# Side-chain substitutions in a minibinder against a thioesterase

The target was a thioesterase from Alphaproteobacteria.

Target sequence: MKIIPHKKSNYSCFYNLSTRWKDNDVYGHVNNVVYYEYFDTAVNMWLIENNLLDFKNGEIVGFIVKSGCDFISPISHPSNLCVGISASSIGTSSVTYRAAVFKINDETASAQGFFTHVYVNRVKQKASPIPQKFRDKLQRIHQP

Starting binder sequence: SEERERRKKEAEERFDKIFLEYLKLYKRYLKKAEEEGISSRDGFLELFNEFALEFMKIADKHADDIEAFEAFD

All structures and binding changes were computed rather than measured, and reflect how a structure prediction model judged each variant's interface.

## 1. Arg41 to Tyr

Changing binder Arg41 to Tyr, in the second helix, gave a poorer predicted binder, so the starting design remained the parent. Arginine had rested against target Ile48 and hydrogen-bonded to its backbone. Tyrosine spread across target Ile48, Leu53 and Phe55 without that bond, and binder Asn49 lost its packing against target Thr41. The wider nonpolar contact apparently did not repay these losses.

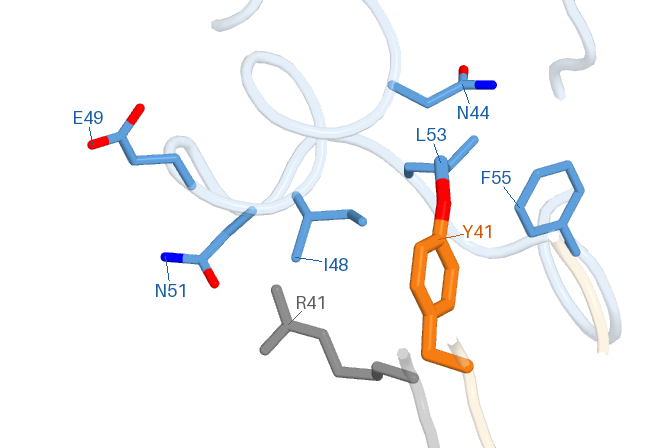
Binder Arg41 to Tyr, with the old side chain gray, the new one orange, and target residues including Ile48, Leu53 and Phe55 blue. Each close-up shows one of several predicted models, with close polar atoms joined by dashes; some don't hold up in repeat predictions, and the text doesn't count them.

## 2. Tyr22 to Arg

With Tyr22 to Arg in its first helix, the binder was predicted to bind far worse, and the mutation was dropped. Tyrosine had lain against target Phe63 and Ile64 and hydrogen-bonded to the Ile64 backbone. The arginine variant could not be placed reliably, so its contacts were unknown. A flexible, charged chain was probably a poor substitute for a ring that both packed and positioned a hydroxyl.

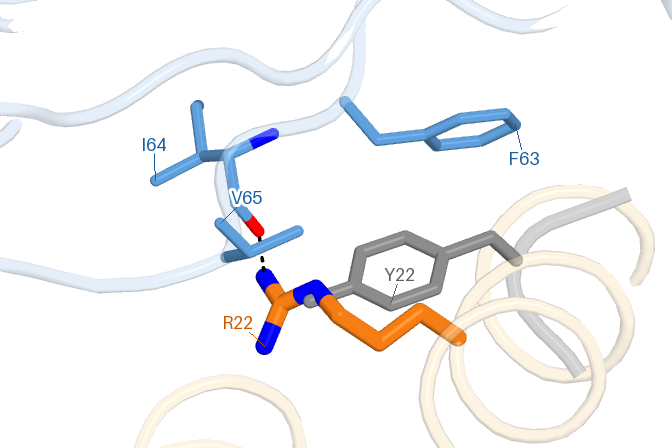
Binder Tyr22 to Arg beside target Phe63, Ile64 and Val65.

## 3. Glu70 to Leu

The binder carrying Glu70 to Leu, late in the second helix, outperformed its parent in silico and replaced it. Glutamate had only grazed target Val65, Lys66 and Thr116, whereas leucine settled against Thr116. Binder Phe15 also gained contact with target Val65, and binder Glu67 formed a salt bridge with target Lys66. This patch of strand seemed to prefer a nonpolar neighbor to a carboxylate, which is costly to remove from water.

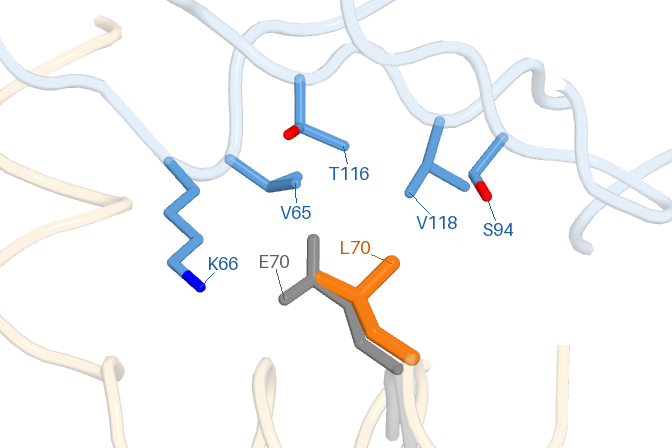
Binder Glu70 to Leu near target Val65, Lys66 and Thr116.

## 4. Phe55 to Tyr

Binder Phe55 to Tyr, in the second helix, produced a better predicted binder and was carried forward. Either ring lay against target Phe63, and the differences appeared elsewhere. Binder Tyr29 replaced binder Tyr26 as hydrogen-bond partner to the backbone of the target's own Phe55. Binder Leu30 and Arg41 reached target Lys56 and Phe55, respectively, while binder Met56 left target Ile64. The benefit may have come from this resettling, since the added hydroxyl had no evident partner.

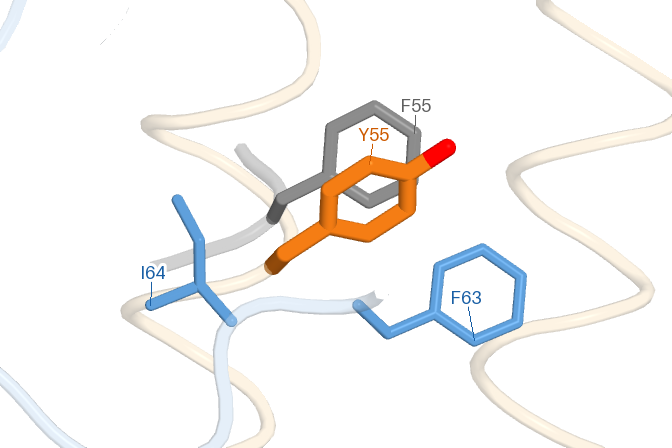
Binder Phe55 to Tyr beside target Phe63 and Ile64.

## 5. Glu46 to Phe

Mutating binder Glu46 to Phe, in the second helix, made a far poorer predicted binder, which was set aside. Glutamate had formed salt bridges with target Arg20 and Lys22, but phenylalanine found no lasting partner. The contacts gained at the target loop in step 4 also disappeared. Removing a negative charge that complemented these basic residues probably contributed to the decline.

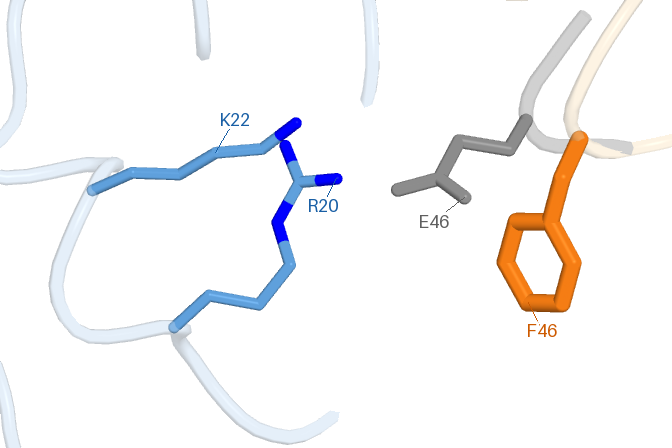
Binder Glu46 to Phe with target Arg20 and Lys22.

## 6. Phe19 to Ile

The variant with binder Phe19 to Ile, in the first helix, underperformed in silico, and the parent stood. Phenylalanine had touched target Phe63, Val120 and Gln125. Isoleucine kept Val120 and Gln125 and added Lys126 and Ala127, but no longer reached Phe63. Among other shifts, binder Glu46 lost its salt bridge to target Arg20. Either that loss or the missing aromatic contact could have outweighed the new packing.

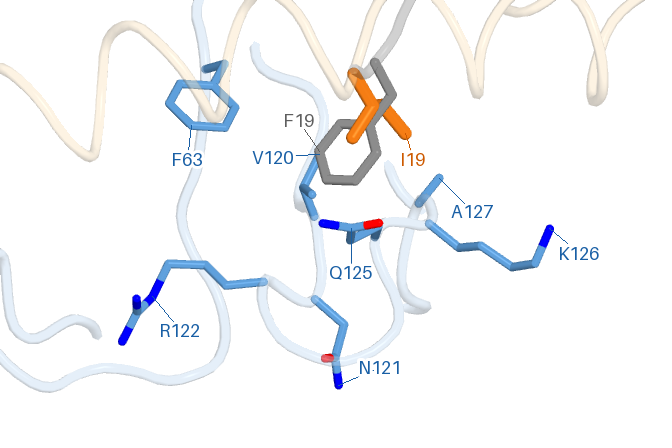
Binder Phe19 to Ile among target Phe63, Val120, Gln125, Lys126 and Ala127.

## 7. Leu53 to His

Binder Leu53 to His, in the second helix, left predicted binding about the same and was not adopted. Both side chains lay against target Val33 and Glu37, and histidine added a hydrogen bond to Glu37. Such a bond replaces bonds to water, which may explain why it brought no clear advantage.

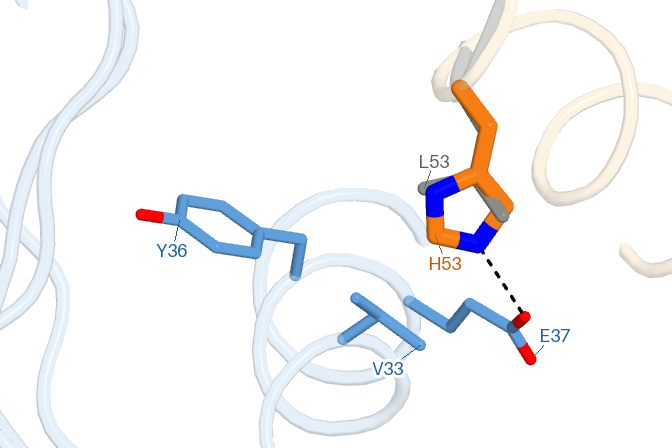
Binder Leu53 to His beside target Val33, Tyr36 and Glu37.

## 8. Arg41 to Leu

After Arg41 to Leu, the binder was predicted to bind far worse, so arginine stayed. In this parent it touched target Ile48 and Phe55, whereas leucine reached only Ile48. Hydrogen bonds from binder Tyr29 and Asn49 to the target backbone also vanished, although binder Tyr26 regained its own. Together with step 1, this suggested that nonpolar packing could not replace arginine's long, polar side chain.

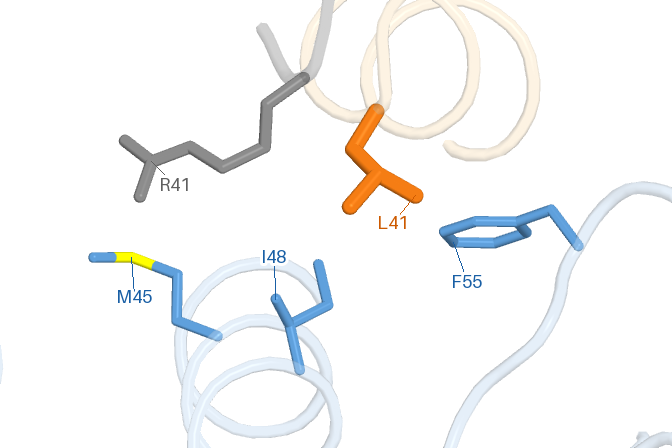
Binder Arg41 to Leu near target Met45, Ile48 and Phe55.

## 9. Phe19 to Val

A poorer predicted binder resulted from binder Phe19 to Val, and it was discarded. Valine retained target Val120 and Gln125 but, like isoleucine, fell short of Phe63. Neighboring binder residues gained packing nearby, while the loop contacts from step 4 were lost. Again, a smaller branched side chain seemed unable to stand in for the ring unaided.

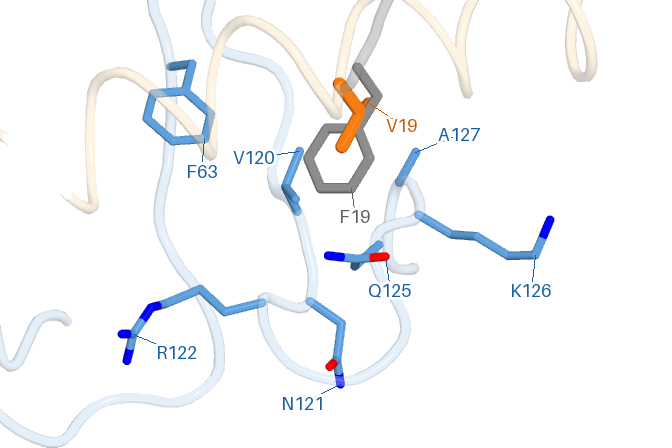
Binder Phe19 to Val with target Phe63, Val120 and Gln125.

## 10. Phe19 to Ile with Arg41 to Leu

Combining binder Phe19 to Ile with Arg41 to Leu gave a variant that underperformed in silico and was not kept. As before, Ile19 exchanged target Phe63 for Lys126 and Ala127, and Leu41 held target Ile48 but lost Phe55. The pair nevertheless fared less badly than Leu41 alone, so the penalties did not simply add. The contacts offered no clear reason.

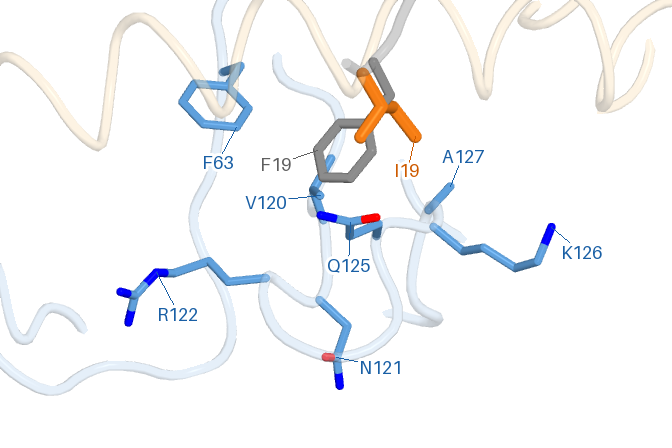
Binder Phe19 to Ile in the double mutant, near target Phe63, Val120 and Lys126.

## 11. Phe19 to Ile with Tyr55 to Gln

Combining binder Phe19 to Ile with Tyr55 to Gln gave a variant that was predicted to bind better, and it became the parent. Ile19 left target Phe63 and lay against Val120, Gln125 and Lys126. Gln55 preserved the tyrosine's contact with target Phe63, added Ile64 and hydrogen-bonded to the Ile64 backbone. Binder Tyr26 took over from Tyr29 at target Phe55, and binder Arg41 left target Ile48.

Because Ile19 alone had been unfavorable in the same parent, the comparison with step 6 pointed to glutamine as the source of the gain. Its amide plausibly satisfied a backbone group on the target strand that the ring had left unpaired. Gln55 was not tested alongside binder Phe19, so whether isoleucine helped or was merely tolerated remained open.

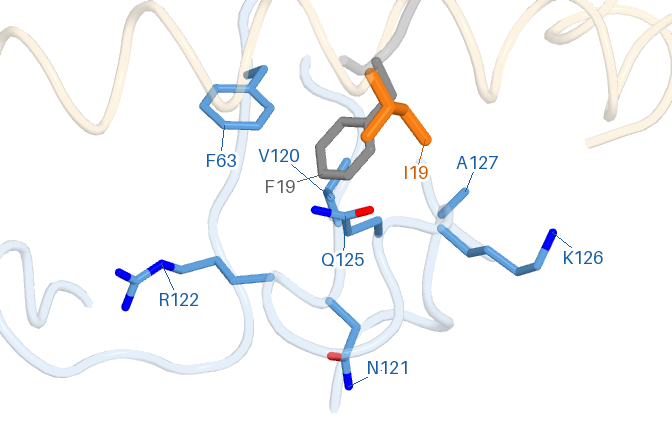
Binder Phe19 to Ile in the Gln55 variant, near target Val120, Gln125 and Lys126.

## 12. Leu30 to Tyr

Predicted binding was essentially unchanged by binder Leu30 to Tyr, in the first helix, and leucine was retained. Both residues rested on target Phe55 and Lys56. The larger ring found no additional partner on this loop.

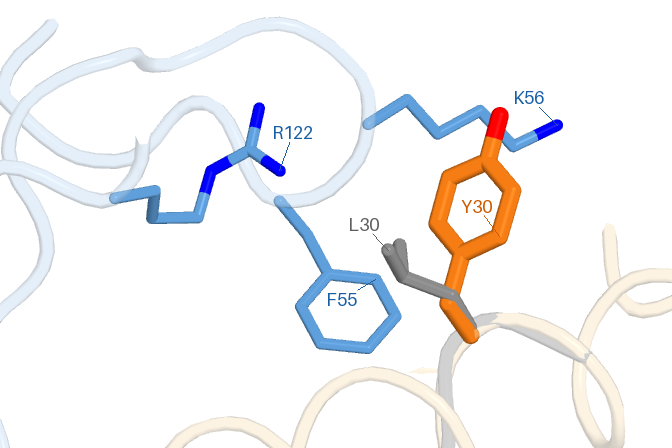
Binder Leu30 to Tyr beside target Phe55, Lys56 and Arg122.

## 13. Tyr29 to Ile with Phe48 to Leu

The binder with Tyr29 to Ile and Phe48 to Leu, one in each helix, roughly matched the parent in silico and did not replace it. Ile29 leaned on target Phe55, which tyrosine had only brushed. Leu48 kept target Asn44 and Phe55 but lost Leu53, which binder Phe44 picked up along with target Ile48. Binder Leu47 left target Phe55. Gains and losses may have cancelled, though neither mutation was examined alone.

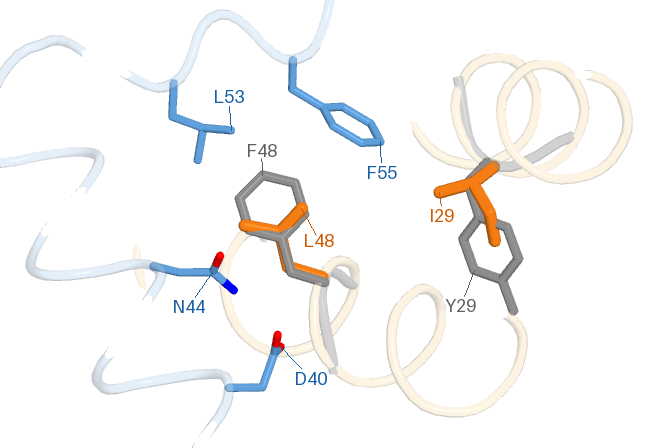
Binder Tyr29 to Ile and Phe48 to Leu with target Asn44, Leu53 and Phe55.

## 14. Leu53 to Ile

Binder Leu53 to Ile yielded a comparable predicted binder, and the parent was kept. Isoleucine held target Val33 but gave up leucine's contact with Glu37. As in step 7, the interaction between this position and target Glu37 appeared to matter little.

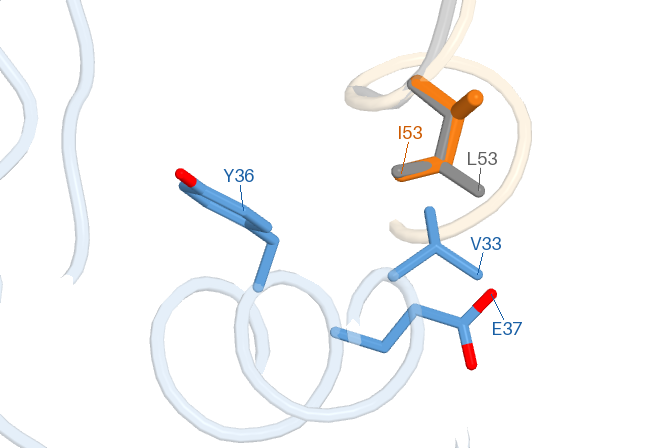
Binder Leu53 to Ile near target Val33, Tyr36 and Glu37.

## 15. Glu67 to Arg

With Glu67 to Arg in its second helix, the binder was predicted to bind about as well as before, and glutamate stayed. The packing and salt bridge with target Lys66 disappeared, and arginine made no persistent contact. That ion pair apparently contributed little, perhaps because water competed for both charges.

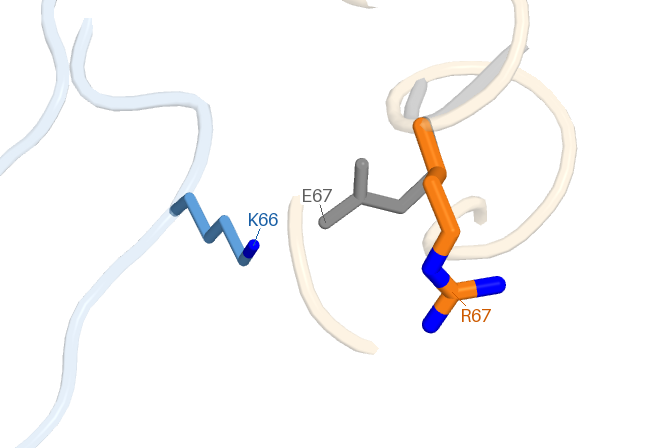
Binder Glu67 to Arg beside target Lys66.

## 16. Met56 to Leu

Binder Met56 to Leu, in the second helix, performed on a par with the parent in silico and was not carried forward. Methionine had touched target Tyr36 and Phe115, while leucine touched Tyr36 and Ile64. One hydrophobic contact seemed to compensate for another.

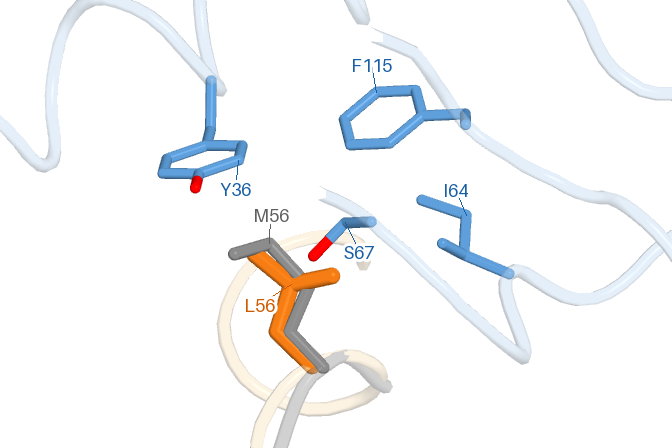
Binder Met56 to Leu among target Tyr36, Ile64 and Phe115.

## 17. Leu23 to Tyr

Changing binder Leu23 to Tyr, in the first helix, made little difference to predicted binding, so the parent stood. Tyrosine kept target Arg122 and Gln125 but lost Phe63. Elsewhere, binder Tyr26 gained a hydrogen bond to target Arg122, binder Phe44 reached target Lys56, and binder Leu20 left target Gln125. The exchange appeared roughly even.

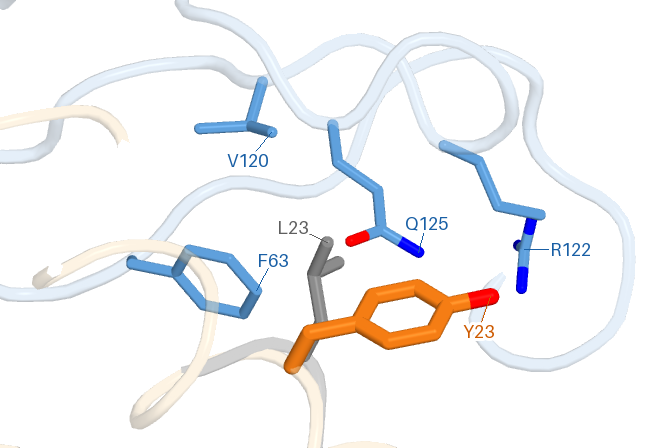
Binder Leu23 to Tyr with target Phe63, Arg122 and Gln125.

## 18. Leu70 to Met

The variant with binder Leu70 to Met was a similar predicted binder to its parent and was not adopted. Methionine lay against target Ser94 instead of Thr116. Consistent with step 3, nonpolar character seemed more important here than the exact partner.

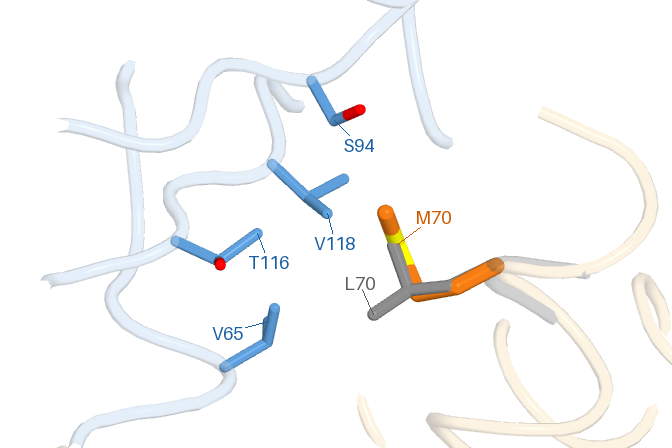
Binder Leu70 to Met near target Ser94, Thr116 and Val118.

## The resulting design and the target's preferences

The best design was that of step 11, which was predicted to bind far better than the start. Its net mutations were Phe19 to Ile, Phe55 to Gln (by way of Tyr) and Glu70 to Leu.

Final binder sequence: SEERERRKKEAEERFDKIILEYLKLYKRYLKKAEEEGISSRDGFLELFNEFALEQMKIADKHADDIEAFLAFD

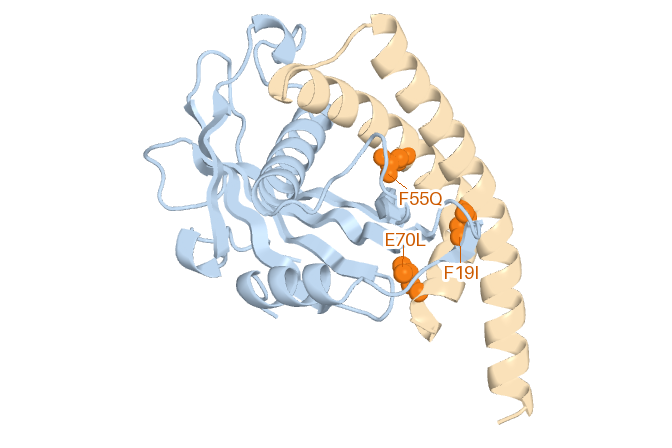
The whole final complex, with the target pale blue, the binder pale orange and side chains that differ from the start as orange spheres.

The predictions favored a binder that covered the target strand from Phe63 to Val65 and also hydrogen-bonded to its backbone, as binder Tyr22 and Gln55 did at target Ile64. Around them, binder Tyr26, Leu30 and Phe48 packed against target Phe55, and binder Asp73 bonded to target Thr92, Ser93 and Ser94, although positions 26 and 73 were never varied. Binder position 70 favored a nonpolar side chain, and position 19 favored phenylalanine over smaller branched residues while position 55 was tyrosine, with isoleucine accommodated alongside Gln55.

The predictions argued against arginine at binder position 22, phenylalanine in place of acidic Glu46, and leucine or tyrosine in place of Arg41, although positions 41 and 46 were tested only in earlier parents and were not among the final design's main contacts. Binder positions 23, 30, 53, 56 and 67, and 29 and 48 as a pair, tolerated the substitutions tried. Overall, the predictions favored nonpolar packing joined to backbone hydrogen bonds, while extra bulk or an added side-chain hydrogen bond did not reliably help.